Engineer: What is the target, and where does the antibody sit on it?

Analyst: It is a DUF2283 domain-containing protein from Thermofilaceae. The site covers a stretch of beta strand, its neighbouring strands and nearby loops. All structures and binding effects here come from computation, not from laboratory measurement.

Engineer: The target sequence is: MFRSVYDVSSNSLKIVTLEGKEPVKTLKAGEDILIRVDEHGNVLEIEFRDPKKIISTLLKSYLEAPTV

The starting Fv is: VH: QVQLVQSGAEVKKPGSSVKVSCKASGGSISNSIISWVRQAPGQGLEWMGWISLLEDKENYAQKFQGRVIITADESSNTAYMELNSLKSEDTAVYYCAKHPSSEEGGILIIDRSELDIWGQGTMVTVSS VL: DIVLTQTPLSLPVSLGDQASISCRSSQSLLDSSGYTFLHWYLQKPGQSPKLLIYKVSNRFSGVPDRFSGSGSGTDFTLKISRVEAEDLGVYFCSQSKENNIFTFGAGTKLELK

Here is the predicted structure of the unmutated complex.
Amino acid sequence: MFRSVYDVSSNSLKIVTLEGKEPVKTLKAGEDILIRVDEHGNVLEIEFRDPKKIISTLLKSYLEAPTV
Amino acid sequence: QVQLVQSGAEVKKPGSSVKVSCKASGGSISNSIISWVRQAPGQGLEWMGWISLLEDKENYAQKFQGRVIITADESSNTAYMELNSLKSEDTAVYYCAKHPSSEEGGILIIDRSELDIWGQGTMVTVSS
Amino acid sequence: DIVLTQTPLSLPVSLGDQASISCRSSQSLLDSSGYTFLHWYLQKPGQSPKLLIYKVSNRFSGVPDRFSGSGSGTDFTLKISRVEAEDLGVYFCSQSKENNIFTFGAGTKLELK
């Protein structure tokens, strides 16, 4: 089960996908997304910086999707 | 190729502070994690801490917590290590070293494990 | 607090000898992902350290294949199949297993008899 944590000081939303492991690599995708992984690329944590914009974009995409 | 060039040797008195610089070329320090490692004369290597501008994080070895400040300035592409309250046992060569980084398909990847590029070292002598 | 113990501290050799350097960890270096973050560095006289082997057995770019690393858990070995003059210097093992905290072995000096 994913766990989400908002960090006010960094204005970031973190989604923890695997607990109990330490990241060894960090991937930066664009300006706002950091992905922390182990050596095999298993995702441990996803950080969204300035998450209001990202959440708004995802919600808009979902609401505009065609209905079946 | 990334290269790290450090500031020159310094002679300091006990109780003072030193700030060593580490200028990168061939890559941005914002895309790298920089560690500081020291070596007392005739001795081994001792890790002091690292900084990641990308993650807005730094981490210090417990031995140096409270005495060391590691910073970086993106505009000058330079990392810094400041060591306060110097003692004679702080006499050492201080190295900056870079952790691996790469870019694949527009995605920056930084790695926190080995140290692949090292600066030339800065001798700091603390004597009364 | 992971301690790395290298043996021997000094290794006198003749050119062309095989050399073997041991690094022993106070705790297993196997992380929860099944990986081991043990690295080897060479510091030649008057130079900064340079990476040789990372993550136990991977040779860094430009490192000759006469260097090999092996081991698991707590016991690790660096081997040089035929020592050359350029291989002389001090070899350090290093670990970065937990919380990206780094420690180094005390070093092994490879020197001529």

HC is the heavy chain and LC the light, each numbered sequentially. We compare each mutant with the reference, the best design so far. Do HC I107Y and LC S33F together improve complementarity?

Analyst: No, predicted binding worsens. In the reference, HC Ile107 in CDR-H3 rests against target Leu27, and LC Ser33 in CDR-L1 hydrogen-bonds to target Asp38. The mutant cannot be placed reliably, so its contacts are unknown. Either ring may be too bulky.

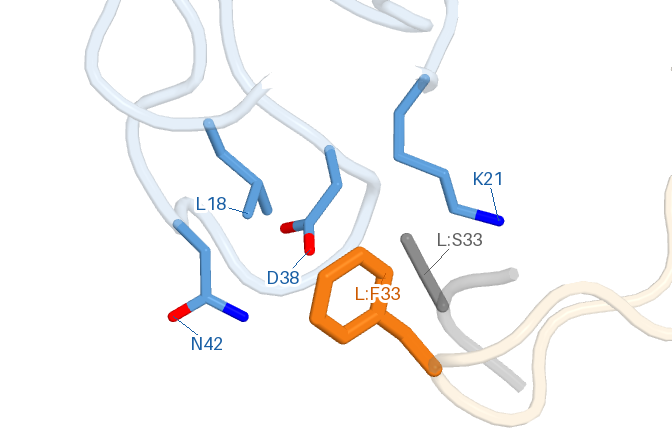
LC S33F is shown near target Leu18, Lys21, Asp38 and Asn42, with the old side chain gray, the new one orange and target residues blue. In every panel, a dashed line is a polar contact in that particular model; a bond that most other predictions lack is treated as absent in the text.

Engineer: Is HC L54I with LC Y35L expected to keep, gain or lose binding?

Analyst: It is likely to lose binding. HC Leu54 in CDR-H2 lies against target Lys28 and Leu34, with a backbone hydrogen bond to Arg49. LC Tyr35 covers target Glu39 and His40 and hydrogen-bonds to the latter. No dependable pose emerges. Isoleucine branches nearer the backbone, and leucine lacks tyrosine's ring and hydroxyl, so either change could spoil the fit.

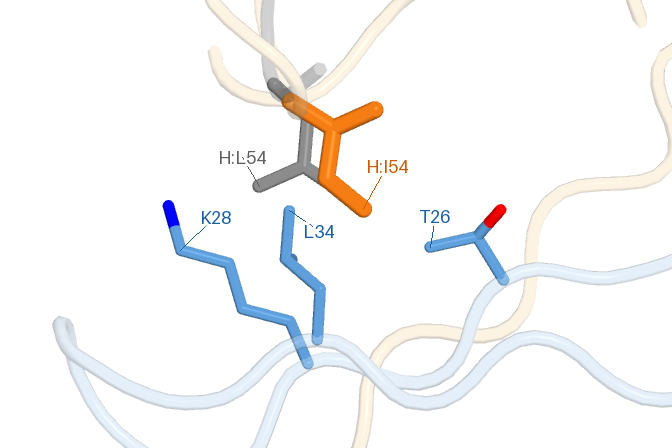
HC L54I is shown with target Thr26, Lys28 and Leu34.

Engineer: How does LC S33F alone fare against the reference?

Analyst: It is predicted to fare worse, again with an uncertain placement, so this change is harmful even alone. Phenylalanine cannot make serine's hydrogen bond to target Asp38, and probably suits this polar patch poorly.

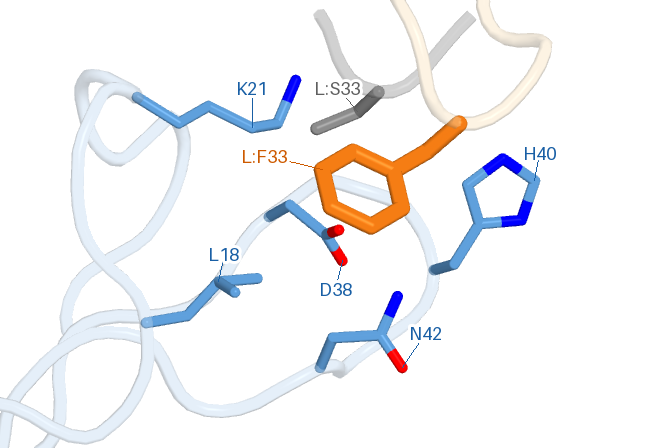
LC S33F is shown with target Leu18, Lys21, Asp38, His40 and Asn42.

Engineer: Does HC G106N improve the fit?

Analyst: No, predicted binding is about the same. Glycine and asparagine both only graze target Lys28. Neighbouring HC Ile107 gains contact with target Ala29, without evident benefit. We keep the reference.

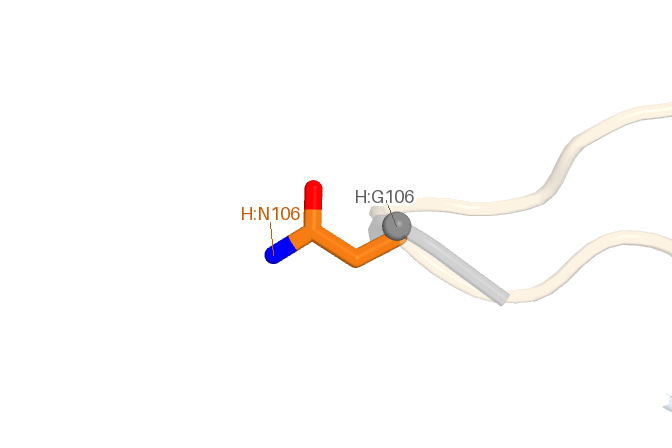
HC G106N is shown, with no target residue near enough to draw.

Engineer: What is expected of LC F37W with LC K55L?

Analyst: It is likely to lose binding. LC Phe37 touches target Val24, while LC Lys55 in CDR-L2 forms a salt bridge with target Glu39. The mutant's position is unresolved. Leucine cannot pair with a charge and tryptophan may crowd the valine, but the effects cannot be separated.

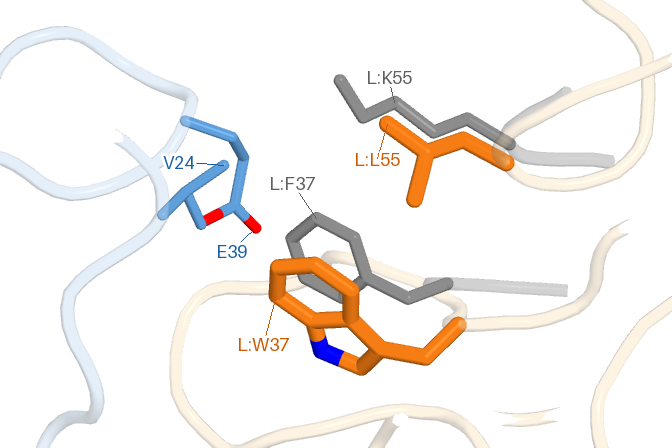
LC F37W and LC K55L are shown with target Val24 and Glu39.

Engineer: How does HC I107W compare?

Analyst: It fares far worse in the prediction. Isoleucine makes a hydrophobic contact with target Leu27, whereas tryptophan leaves no trustworthy pose. With the earlier tyrosine mutant, this suggests the spot suits a compact aliphatic side chain better than a large ring.

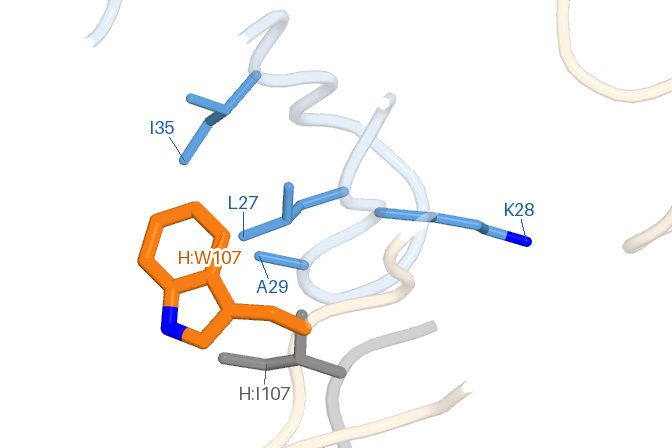
HC I107W, laid onto the reference pose, is shown with target Leu27, Lys28, Ala29 and Ile35.

Engineer: Do HC L108F and HC D111F improve complementarity?

Analyst: No, predicted binding worsens greatly. HC Leu108 contacts target Lys28 and pairs with its backbone, as beta strands do. HC Asp111 lies against target Lys25, though near the like-charged Glu39. The mutant has no reliable placement. Added bulk at either position may disturb the strand pairing.

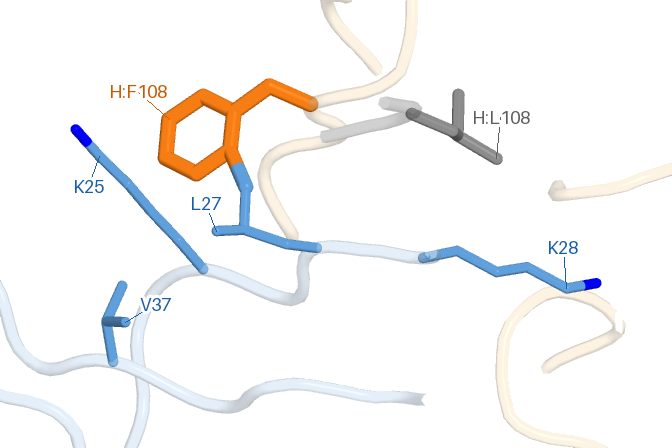
HC L108F is shown with target Lys25, Leu27, Lys28 and Val37.

Engineer: Would LC S32D with LC F37H keep, gain or lose binding?

Analyst: It is likely to lose binding. LC Ser32 only skims target Gly20 and Lys21, and the new contacts cannot be determined. Polar histidine may suit target Val24 less well than phenylalanine does, although the aspartate could also be responsible.

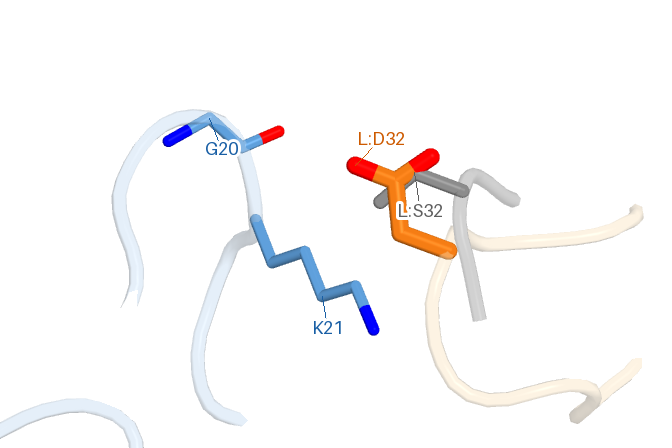
LC S32D, laid onto the reference pose, is shown with target Gly20 and Lys21.

Engineer: And how does LC S32G fare?

Analyst: About equally, by prediction. Serine's faint contacts disappear, suggesting they contribute little. LC Ser33 now leans on target His40, while LC Tyr35 loses its hydrogen bond there. The reference stays.

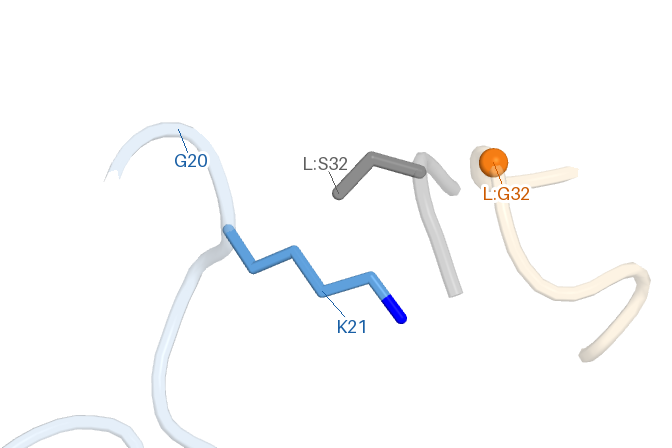
LC S32G is shown with target Gly20 and Lys21.

Engineer: Do HC I110L and LC S33D improve the interface?

Analyst: Yes, predicted binding improves, and both carry forward. LC Asp33 trades serine's hydrogen bond to target Asp38 for a salt bridge with target Lys21, plus packing and a backbone hydrogen bond at His40. HC Leu110 keeps the backbone pairing with target Thr26 but loses isoleucine's packing there. The new contacts plausibly outweigh Asp33's closeness to the negative Asp38 and the loss of LC Tyr35's hydrogen bond, though neither change is isolated.

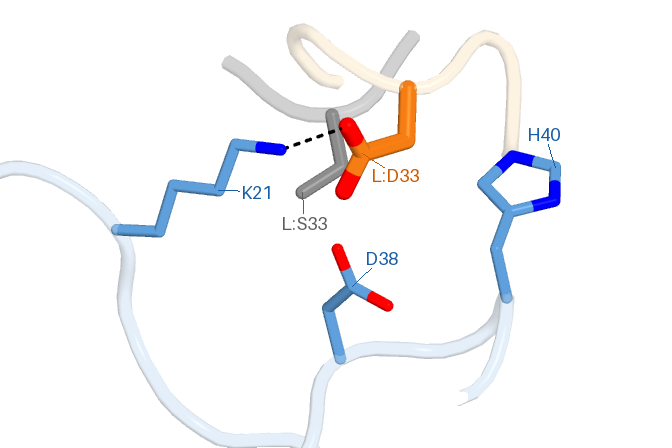
LC S33D is shown with target Lys21, Asp38 and His40.

Engineer: What is the expectation for HC L115I?

Analyst: It is likely to gain binding, and becomes the reference. Neither side chain at this CDR-H3 position touches the target consistently, so contacts do not explain the gain. An effect on loop shape is possible.

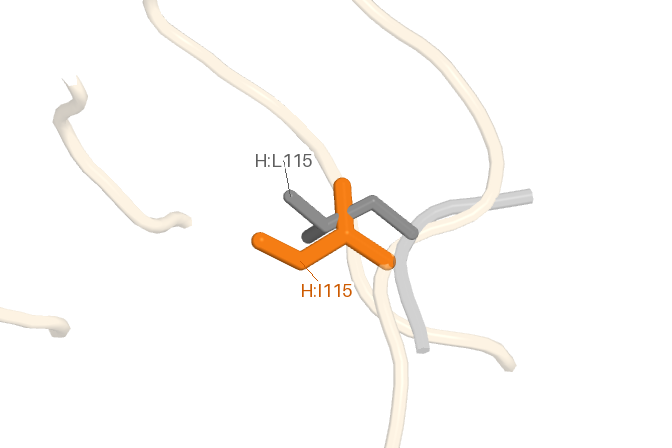
HC L115I is shown, with no target residue close enough to draw.

Engineer: How does HC L110V with LC Y35R compare?

Analyst: It is predicted to fare far worse. HC Val110 keeps the backbone bond to target Thr26, and LC Arg35 still lies against target Glu39 and His40. HC Asn31 even gains a hydrogen bond and packing with target Lys28, and HC Leu54 reaches Thr26. These contacts do not account for the loss. Notably, arginine forms no salt bridge despite the nearby glutamate.

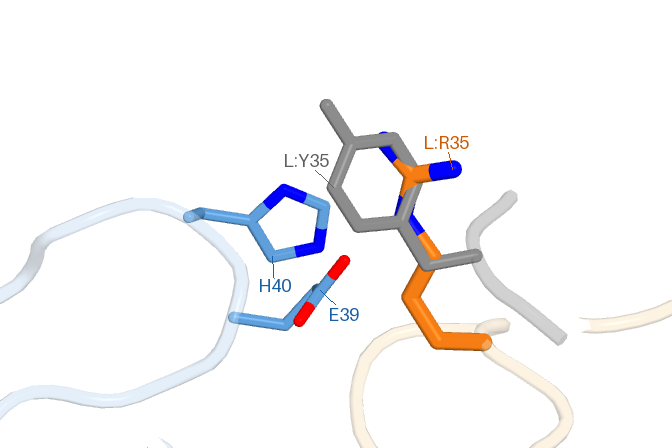
LC Y35R is shown with target Glu39 and His40.

Engineer: Do HC R112K and LC D31H improve complementarity?

Analyst: No, predicted binding worsens. HC Arg112 rests on target Pro23 and Val24 and pairs with Val24's backbone. Lysine retains only the backbone bond, though it avoids the like-charge approach to target Arg36. LC His31 brushes target Glu22 and Val24, where aspartate had no lasting contact. Lost arginine packing is a plausible cause, but the histidine may contribute.

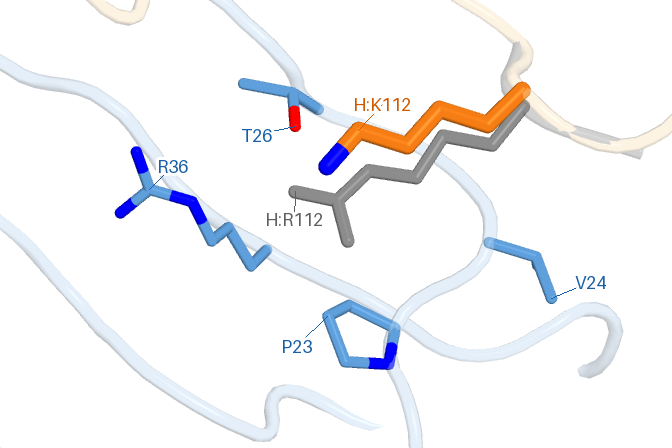
HC R112K is shown with target Pro23, Val24, Thr26 and Arg36.

Engineer: Is LC N99D with LC N100P expected to keep, gain or lose binding?

Analyst: It is likely to lose a great deal. In CDR-L3, LC Asn99 contacts target Glu22, and LC Asn100 lightly touches target Pro23 and Val24. No credible pose results. Aspartate might repel the glutamate, and proline might distort the loop.

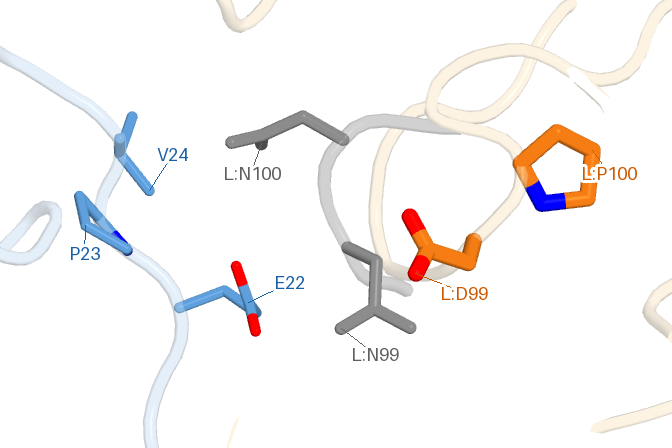
LC N99D and LC N100P, laid onto the reference pose, are shown with target Glu22, Pro23 and Val24.

Engineer: How does HC E55D with HC E114R fare?

Analyst: Better in the prediction, so both are kept. HC Asp55 preserves glutamate's hydrogen bond and packing with target Thr26, and its salt bridge with target Arg36. HC position 114 has no persistent target contact either way. The shorter acid evidently reaches the same partners, but the contacts leave the gain unexplained.

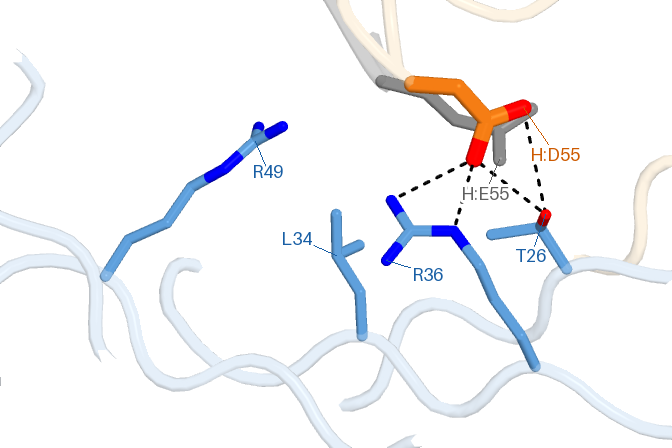
HC E55D is shown with target Thr26, Leu34, Arg36 and Arg49.

Engineer: Do HC S32H and LC S96N improve the fit?

Analyst: Yes, predicted binding improves, and both are kept. These CDR-H1 and CDR-L3 positions make no stable target contact before or after, and LC Asn99 loses its contact with target Glu22. The benefit may be indirect.

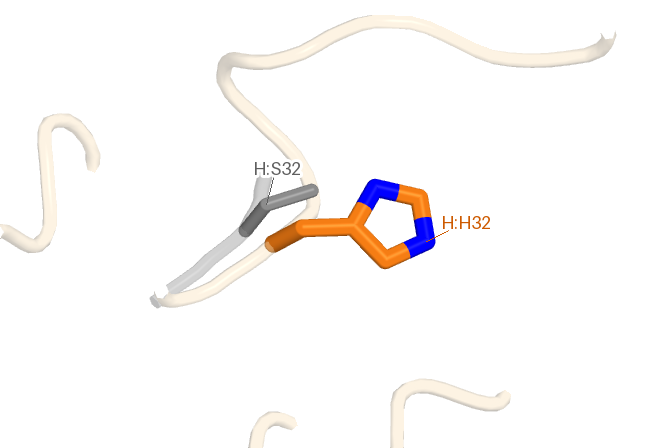
HC S32H is shown, with no target residue within drawing range.

Engineer: Which design is best overall?

Analyst: This last mutant, with a confidently modelled interface and far better predicted binding than the start. It carries HC S32H, E55D, I110L, E114R and L115I, with LC S33D and S96N.

Its sequence is: VH: QVQLVQSGAEVKKPGSSVKVSCKASGGSISNHIISWVRQAPGQGLEWMGWISLLDDKENYAQKFQGRVIITADESSNTAYMELNSLKSEDTAVYYCAKHPSSEEGGILILDRSRIDIWGQGTMVTVSS VL: DIVLTQTPLSLPVSLGDQASISCRSSQSLLDSDGYTFLHWYLQKPGQSPKLLIYKVSNRFSGVPDRFSGSGSGTDFTLKISRVEAEDLGVYFCSQNKENNIFTFGAGTKLELK

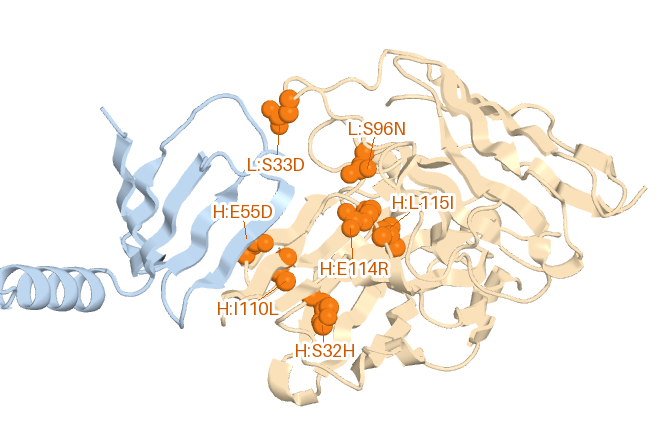
The final complex is shown with the target pale blue, the binder pale orange and side chains that differ from the start as orange spheres.

Engineer: What does this target want from a binder?

Analyst: The predictions favor a CDR-H3 that runs along the target strand, with HC Leu108, Leu110 and Arg112 pairing with the backbones of target Lys28, Thr26 and Val24. Aliphatic HC Ile107 and Ile109 cover target Leu27, and Arg112 adds packing at target Pro23. In CDR-H2, they favor HC Leu54 against target Lys28 and Leu34, and an acid at HC 55 facing target Arg36.

The light chain's favored pattern is Asp33 opposite target Lys21, Lys55 opposite target Glu39, and the rings of Tyr35 and Phe37 against target His40 and Val24 respectively.

The clearest things to avoid are tryptophan at HC 107 and phenylalanine at LC 33. Evidence from paired changes also cautions against rings at HC 108 and 111, replacing those light-chain aromatics, and acid or proline at LC 99 and 100. Positions off the interface deserve attention too, since changes there can improve predicted binding without adding contacts.